# A minibinder on a helical face of a LuxR family regulator

The starting design is a 77-residue minibinder that lays its third and fourth helices against a LuxR family transcriptional regulator from the Burkholderia cepacia complex.

Target sequence: MKPQELNQFAVETMKFLSTILRTDKMLFYTVDRSADGPIFVPRDIDEDLLTSYMSSMRDVDPFNTERAWLSGSSVEVASKGAARVPYGERFMDFFGSYGFGEIVELFFRDAKRQLRGGLSIPLTHSQSKEEDVRRVVLDVANCHRFIEFNFVSQRLNASDADAEWYLNDFPLSKRETQIARLIADGRSNQEISEALCISLATVKSHLNNIFGKVQVTSRTALAAKILRQAVIR

Starting binder: SLLDRFSVEELIDIFKYFLSEEEVRELVREYRGKDDPNVRILYLVGKVLNDPSVSESVRRFLKFGSRNFYDMIKRSR

From binder helix 3, Ile41, Val45 and Val48 cover a patch formed by target Phe16, Thr19 and Phe146. Helix 4 runs from target Glu12 and Lys15 across the same phenylalanines to Arg145 and Phe149. All structures and binding effects here come from computation, and none has been measured.

## Where the paired helices meet the target

What does L44M do in helix 3? Predicted binding is about the same, so the start remains the running best. Leucine only grazes target Asn142 and Cys143, whereas methionine rests against Phe16 and Cys143. That gain may be offset nearby, as binder Val45 loses target Phe16 and binder Val48 loses target Thr19.

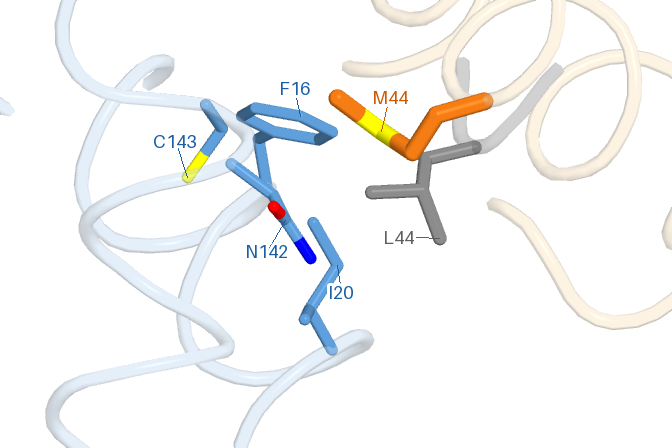
L44M beside target Phe16, Ile20, Asn142 and Cys143, with the old side chain gray, the new one orange and target residues blue. Throughout, dashed lines are the polar contacts of just the one model drawn; the text goes by what most predictions agree on, which may be fewer bonds.

How does F61V fare in helix 4? Predicted binding is far weaker, and the change is dropped. Binder Phe61 lies across target Phe9, Glu12 and Thr13, but the valine variant has no reliable placement. Valine is probably too short to cover that surface.

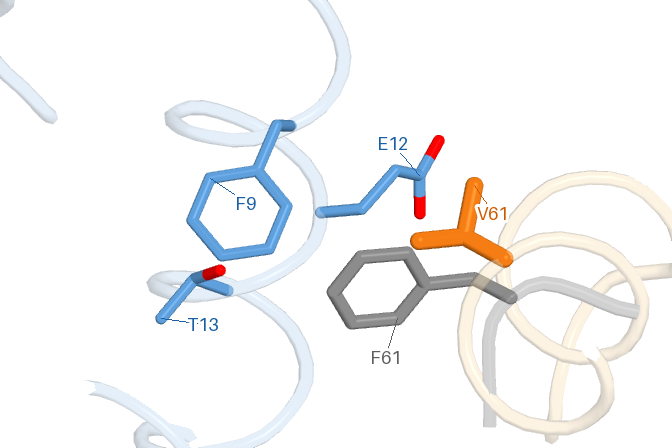
F61V near target Phe9, Glu12 and Thr13.

What about F61N at the same position? It weakens predicted binding, so Phe61 stays. Asparagine hydrogen-bonds to target Glu12 but gives up Phe9 and Thr13. Binder Val58 gains contact with that glutamate, while binder Ser57 loses its bond to it. Both replacements suggest that the broad ring matters.

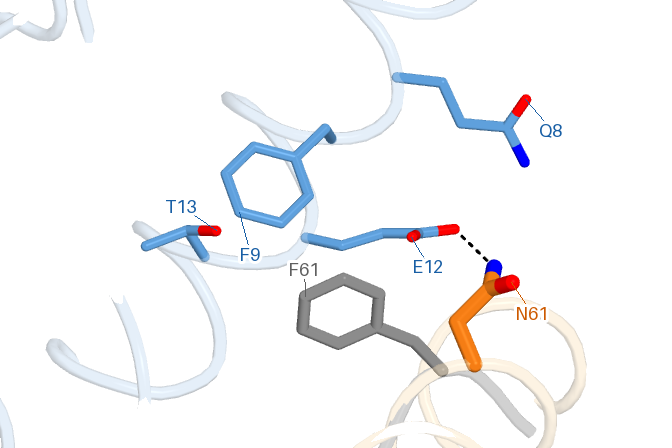
F61N with target Gln8, Phe9, Glu12 and Thr13.

What follows from I41K in helix 3? Predicted binding becomes much weaker, and the start is retained. Isoleucine leans on target Phe146; with lysine, no convincing complex emerges. A long, positive side chain may be hard to accommodate so near target Arg145.

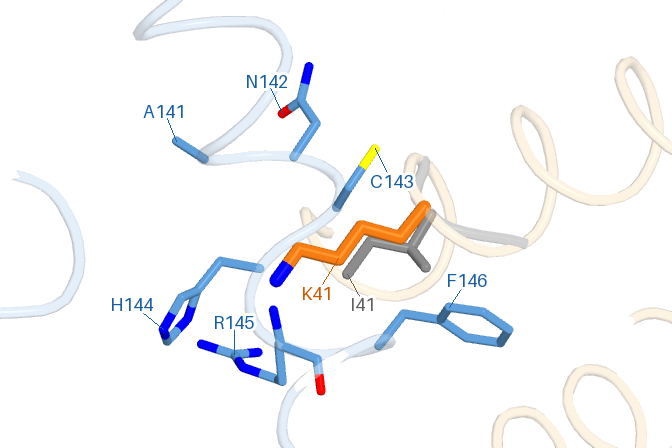
I41K laid onto the earlier pose, beside target Ala141 through Phe146.

How do L44M, V58T and S66G work together? Predicted binding is stronger, making this the running best. The binder shifts, and its Met44 meets target Phe16, Ile20 and Cys143 while its Val45 leaves Phe16. In helix 4, Thr58 trades valine's contact with target Lys15 for side-chain and backbone hydrogen bonds to Glu12. Binder position 66 skims target Phe146 before and after. A hydroxyl suits a carboxylate, though this step does not isolate its effect.

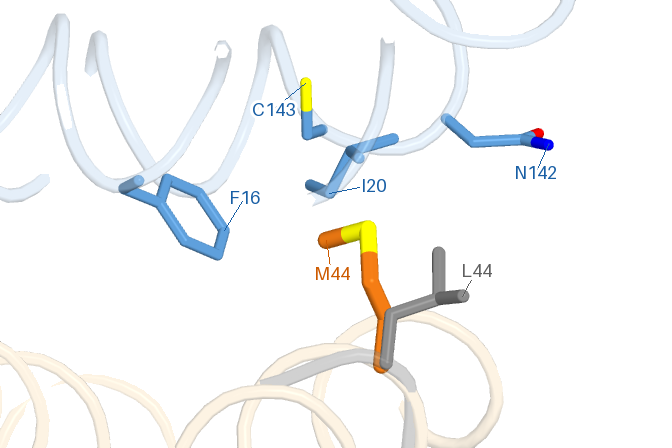
L44M near target Phe16, Ile20, Asn142 and Cys143, with the old binder laid onto the new pose.

What happens when G66S restores the helix 4 serine? Predicted binding strengthens, and the running best now carries just L44M and V58T. Either residue only brushes target Phe146, so direct contact does not explain the gain. The pose shifts, however, and binder Val45 regains target Phe16; serine may steady the helix better than flexible glycine. Since L44M alone makes little difference, the advantage over the start points to Thr58, at least alongside Met44.

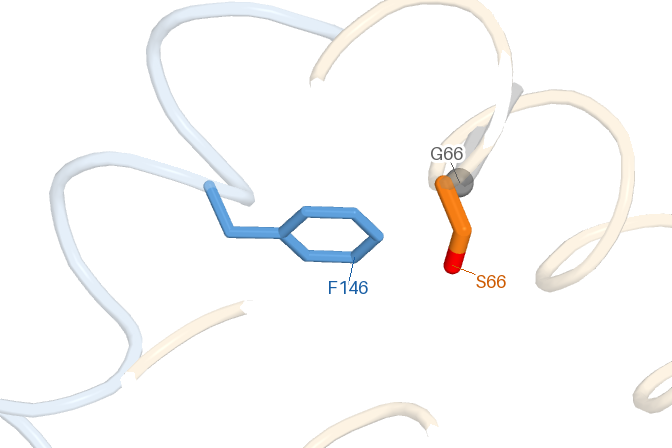
G66S next to target Phe146.

## The connecting loop and helix 4

What comes of S55F in the loop with S57R in helix 4? The pair gives far weaker predicted binding and is set aside. Binder Ser55 scarcely reaches target Lys15, while Ser57 hydrogen-bonds to target Glu12. The variant cannot be placed with confidence. Bulky side chains may crowd this junction, but either change could be responsible.

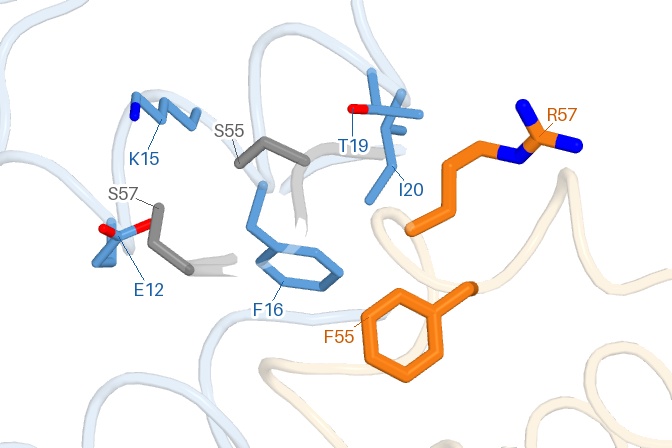
S57R and S55F laid onto the earlier pose, near target Glu12, Lys15, Phe16 and Thr19.

How does the binder respond to V54S, S57A and L62E? Predicted binding is much weaker, and none is kept. Beforehand, loop residue Val54 grazes target Thr19, binder Ser57 bonds to target Glu12, and binder Leu62 sits against target Phe16 and Phe146. Afterward there is no dependable pose. Burying a charge beside those rings is a plausible cost, untested on its own.

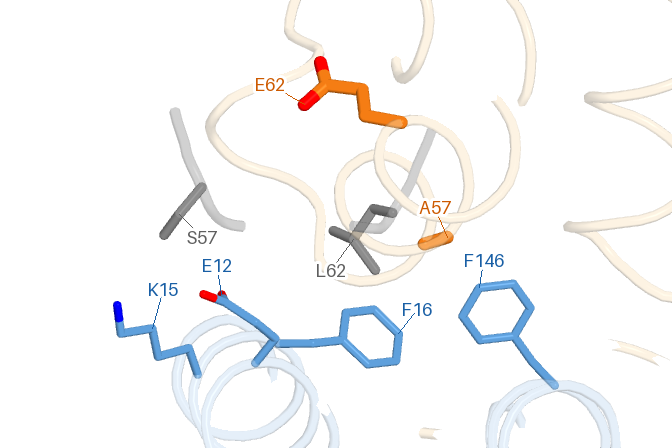
S57A and L62E laid onto the earlier pose, with target Glu12, Lys15, Phe16 and Phe146.

What do G65Y, N68W and M72S do farther along helix 4? They weaken predicted binding, leaving the running best in place. Tyr65 replaces glycine's backbone hydrogen bond to target Asn150 with contacts to Phe9, Asn150 and Gln154, including a hydrogen bond to the last. Binder positions 68 and 72 still meet target Phe149, and the tryptophan adds target Ser153. The new contacts may not repay the lost backbone bond or the loss of methionine's nonpolar bulk.

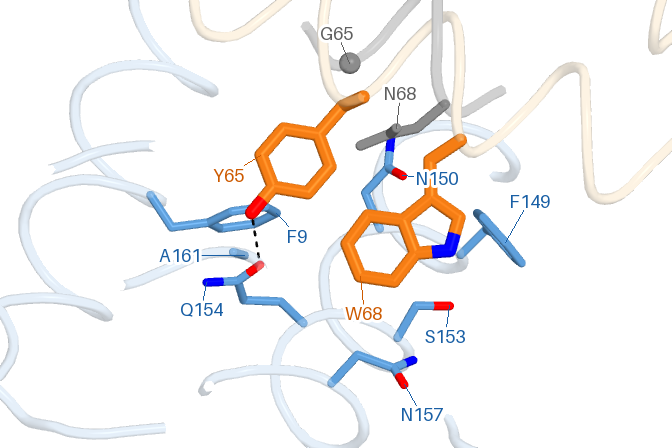
G65Y and N68W among target Phe9, Phe149, Asn150, Ser153 and Gln154.

## Across the target's aromatic patch

Where do M44V, L62S and F69A lead? To far weaker predicted binding, so all are discarded. In the running best, Met44 contacts target Ile20, Asn142 and Cys143, Leu62 meets target Phe16 and Phe146, and Phe69 covers target Arg145, Phe146 and Phe149. Shortening them together leaves no credible arrangement, probably because too much nonpolar surface disappears.

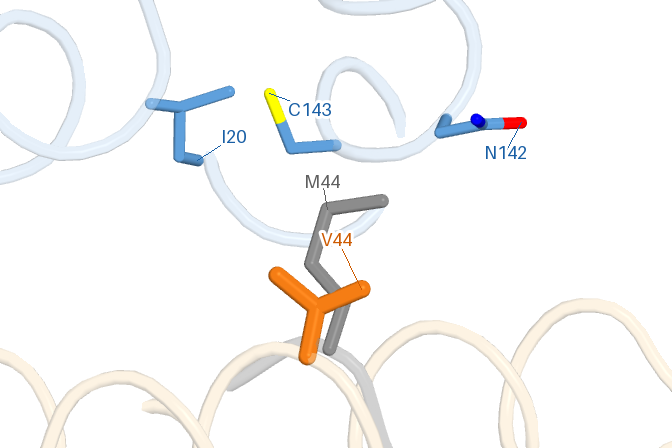
M44V laid onto the earlier pose, beside target Ile20, Asn142 and Cys143.

What is the effect of V45L, N68R and F69Y? Predicted binding is essentially unchanged, and the running best stands. Binder Leu45 keeps valine's contacts with target Phe16 and Phe146, and binder Tyr69 keeps phenylalanine's partners. Arg68 stays on target Phe149 and adds hydrogen bonds to target Ser153. Losses may balance these: binder Asn38 no longer bonds to target Arg145, and binder Ile41 leaves target Phe146.

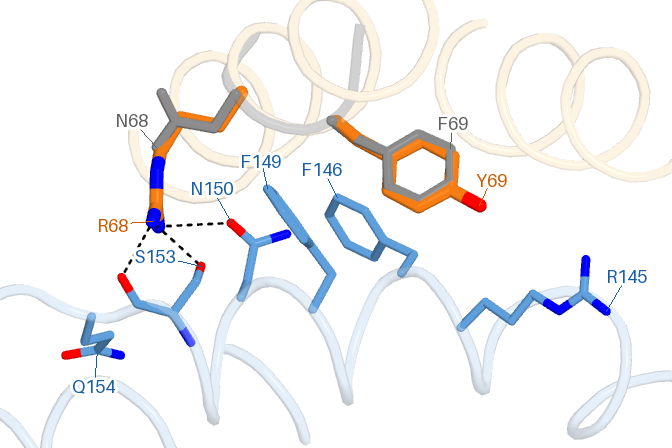
F69Y and N68R with target Arg145, Phe146, Phe149 and Ser153.

How does V45I fare with G65L? Predicted binding is far weaker, and neither carries forward. Like valine, binder Ile45 touches target Phe16 and Phe146. Leu65 presses against target Phe146 and Asn150 but lacks glycine's backbone bond, while binder Ile41 moves from target Arg145 to Asn142. Together with the tyrosine variant, this suggests limited room at position 65, although neither step isolates it.

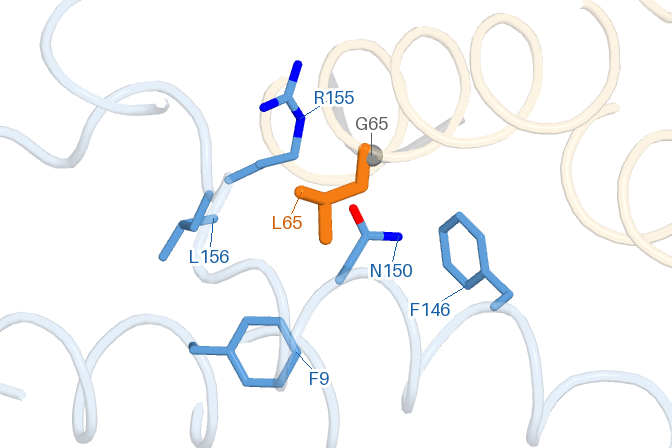
G65L near target Phe9, Phe146 and Asn150, with the old binder laid onto the new pose.

## The flanks at target Glu12 and Asn142

What results from I41N, T58V and G65Y? Predicted binding weakens sharply, and the set is dropped. In the running best, Ile41 rests on target Arg145 and Phe146, Thr58 bonds to target Glu12, and Gly65 bonds to target Asn150. The variant has no trustworthy pose. Removing the hydroxyl and enlarging the glycine are plausible costs, but the changes cannot be separated here.

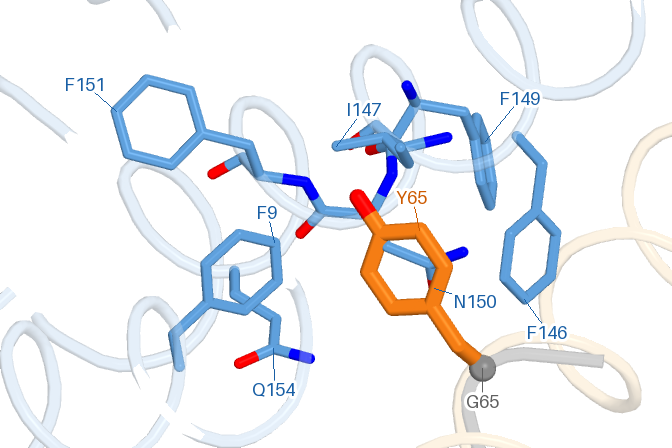
G65Y laid onto the earlier pose, among target Phe9, Phe146, Phe149, Asn150 and Gln154.

What do T58I and F64M do in helix 4? Much weaker predicted binding leaves the running best as it is. Ile58 touches target Lys15 in place of threonine's hydrogen bonds to Glu12. Binder Phe64 only skims target Gln154, and methionine finds no lasting partner. The lost hydrogen bonds seem the likelier cause.

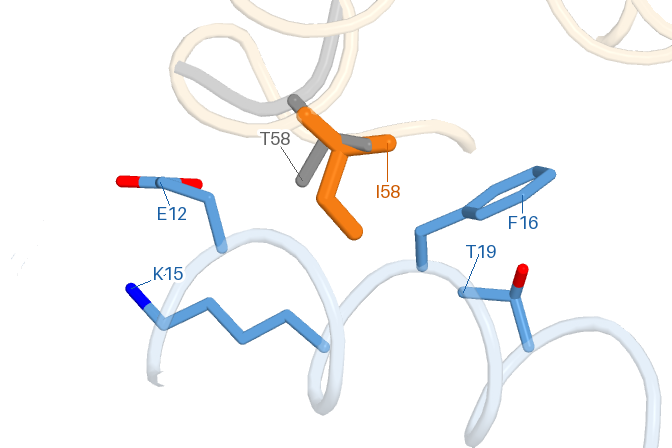
T58I near target Glu12, Lys15, Phe16 and Thr19, with the old binder laid onto the new pose.

How does I41N fare with L62W? Predicted binding is stronger, and the pair joins the running best. Where isoleucine rests on target Arg145 and Phe146, Asn41 hydrogen-bonds to the target backbone along Asn142 to Phe146. Trp62 keeps leucine's partners, target Phe16 and Phe146, and extends to Phe9, Glu12, Thr13 and Asn150. An amide suits accessible backbone and a broad ring suits an aromatic patch, so either may contribute. Binder Pro37 and Arg40 also gain target Arg145 and Asn142, respectively. In exchange, binder Val45 loses target Phe16, and binder Ser57 and the Thr58 backbone lose their bonds to target Glu12.

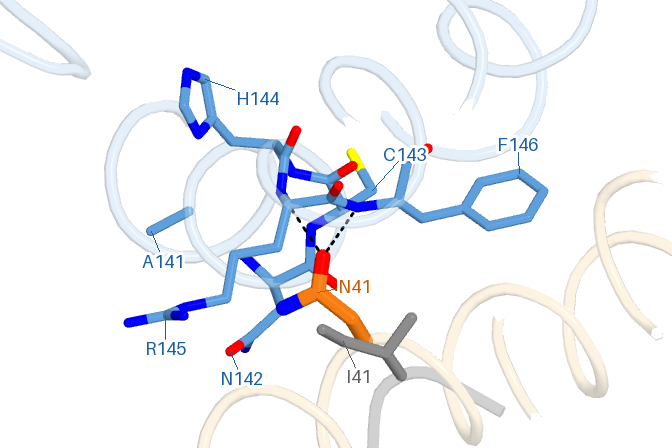
I41N beside target Ala141 through Phe146.

What happens with N41M, S53K and D71R? Predicted binding is weaker, so these are not adopted. Met41 touches target Asn142 and Arg145 but cannot reproduce asparagine's backbone bonding. Loop position 53 loses its faint contact with target Thr19, while helix 4 position 71, previously unengaged, just reaches target Ala161. As the pose shifts, binder Pro37 and Arg40 lose their partners, Lys63 meets target Trp165 and forms a salt bridge with target Asp169, and binder Phe64 meets target Asp162. These additions apparently fail to replace the helix 3 network.

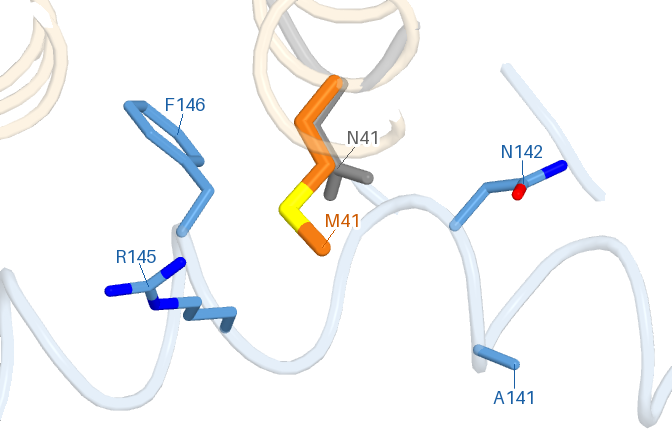
N41M near target Ala141, Asn142, Arg145 and Phe146, with the old binder laid onto the new pose.

## The whole interface

The best design overall carries I41N, L44M, V58T and L62W. Its predicted binding is far stronger than the start's, and its interface is modelled with confidence.

Final binder: SLLDRFSVEELIDIFKYFLSEEEVRELVREYRGKDDPNVRNLYMVGKVLNDPSVSESTRRFWKFGSRNFYDMIKRSR

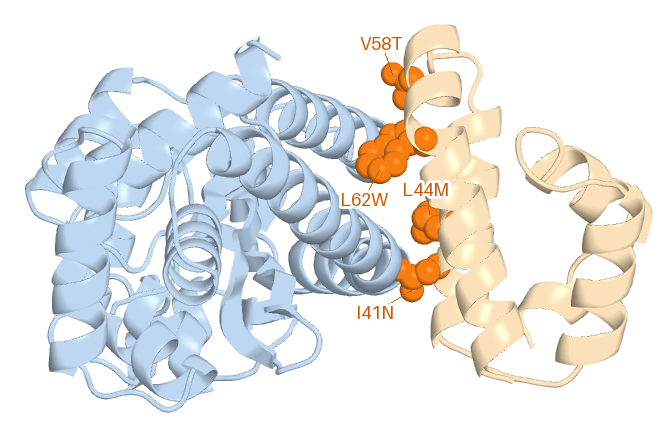
The final complex, with the target pale blue, the binder pale orange and side chains that differ from the start as orange spheres.

The predictions favor a nonpolar center with polar anchors on either side. Aromatic binder residues Phe61, Trp62 and Phe69 cover the target's phenylalanines, with Asn68 and Met72 also on target Phe149. Binder Met44, Val45 and Val48 supply nonpolar contact around target Phe16, Ile20 and Phe146. On one flank, the favored residue is Thr58, hydrogen-bonding to target Glu12 and Lys15. On the other it is Asn41, in the company of Trp62, bonding to the target backbone while binder Asn38 and Arg40 engage target Arg145 and Asn142.

The predictions disfavor shrinking binder Phe61 or placing lysine at 41. With less certainty, because the changes come in groups, they also argue against small polar or acidic residues at 62, purely nonpolar residues at 58, and bulk at 55, 57 or 65.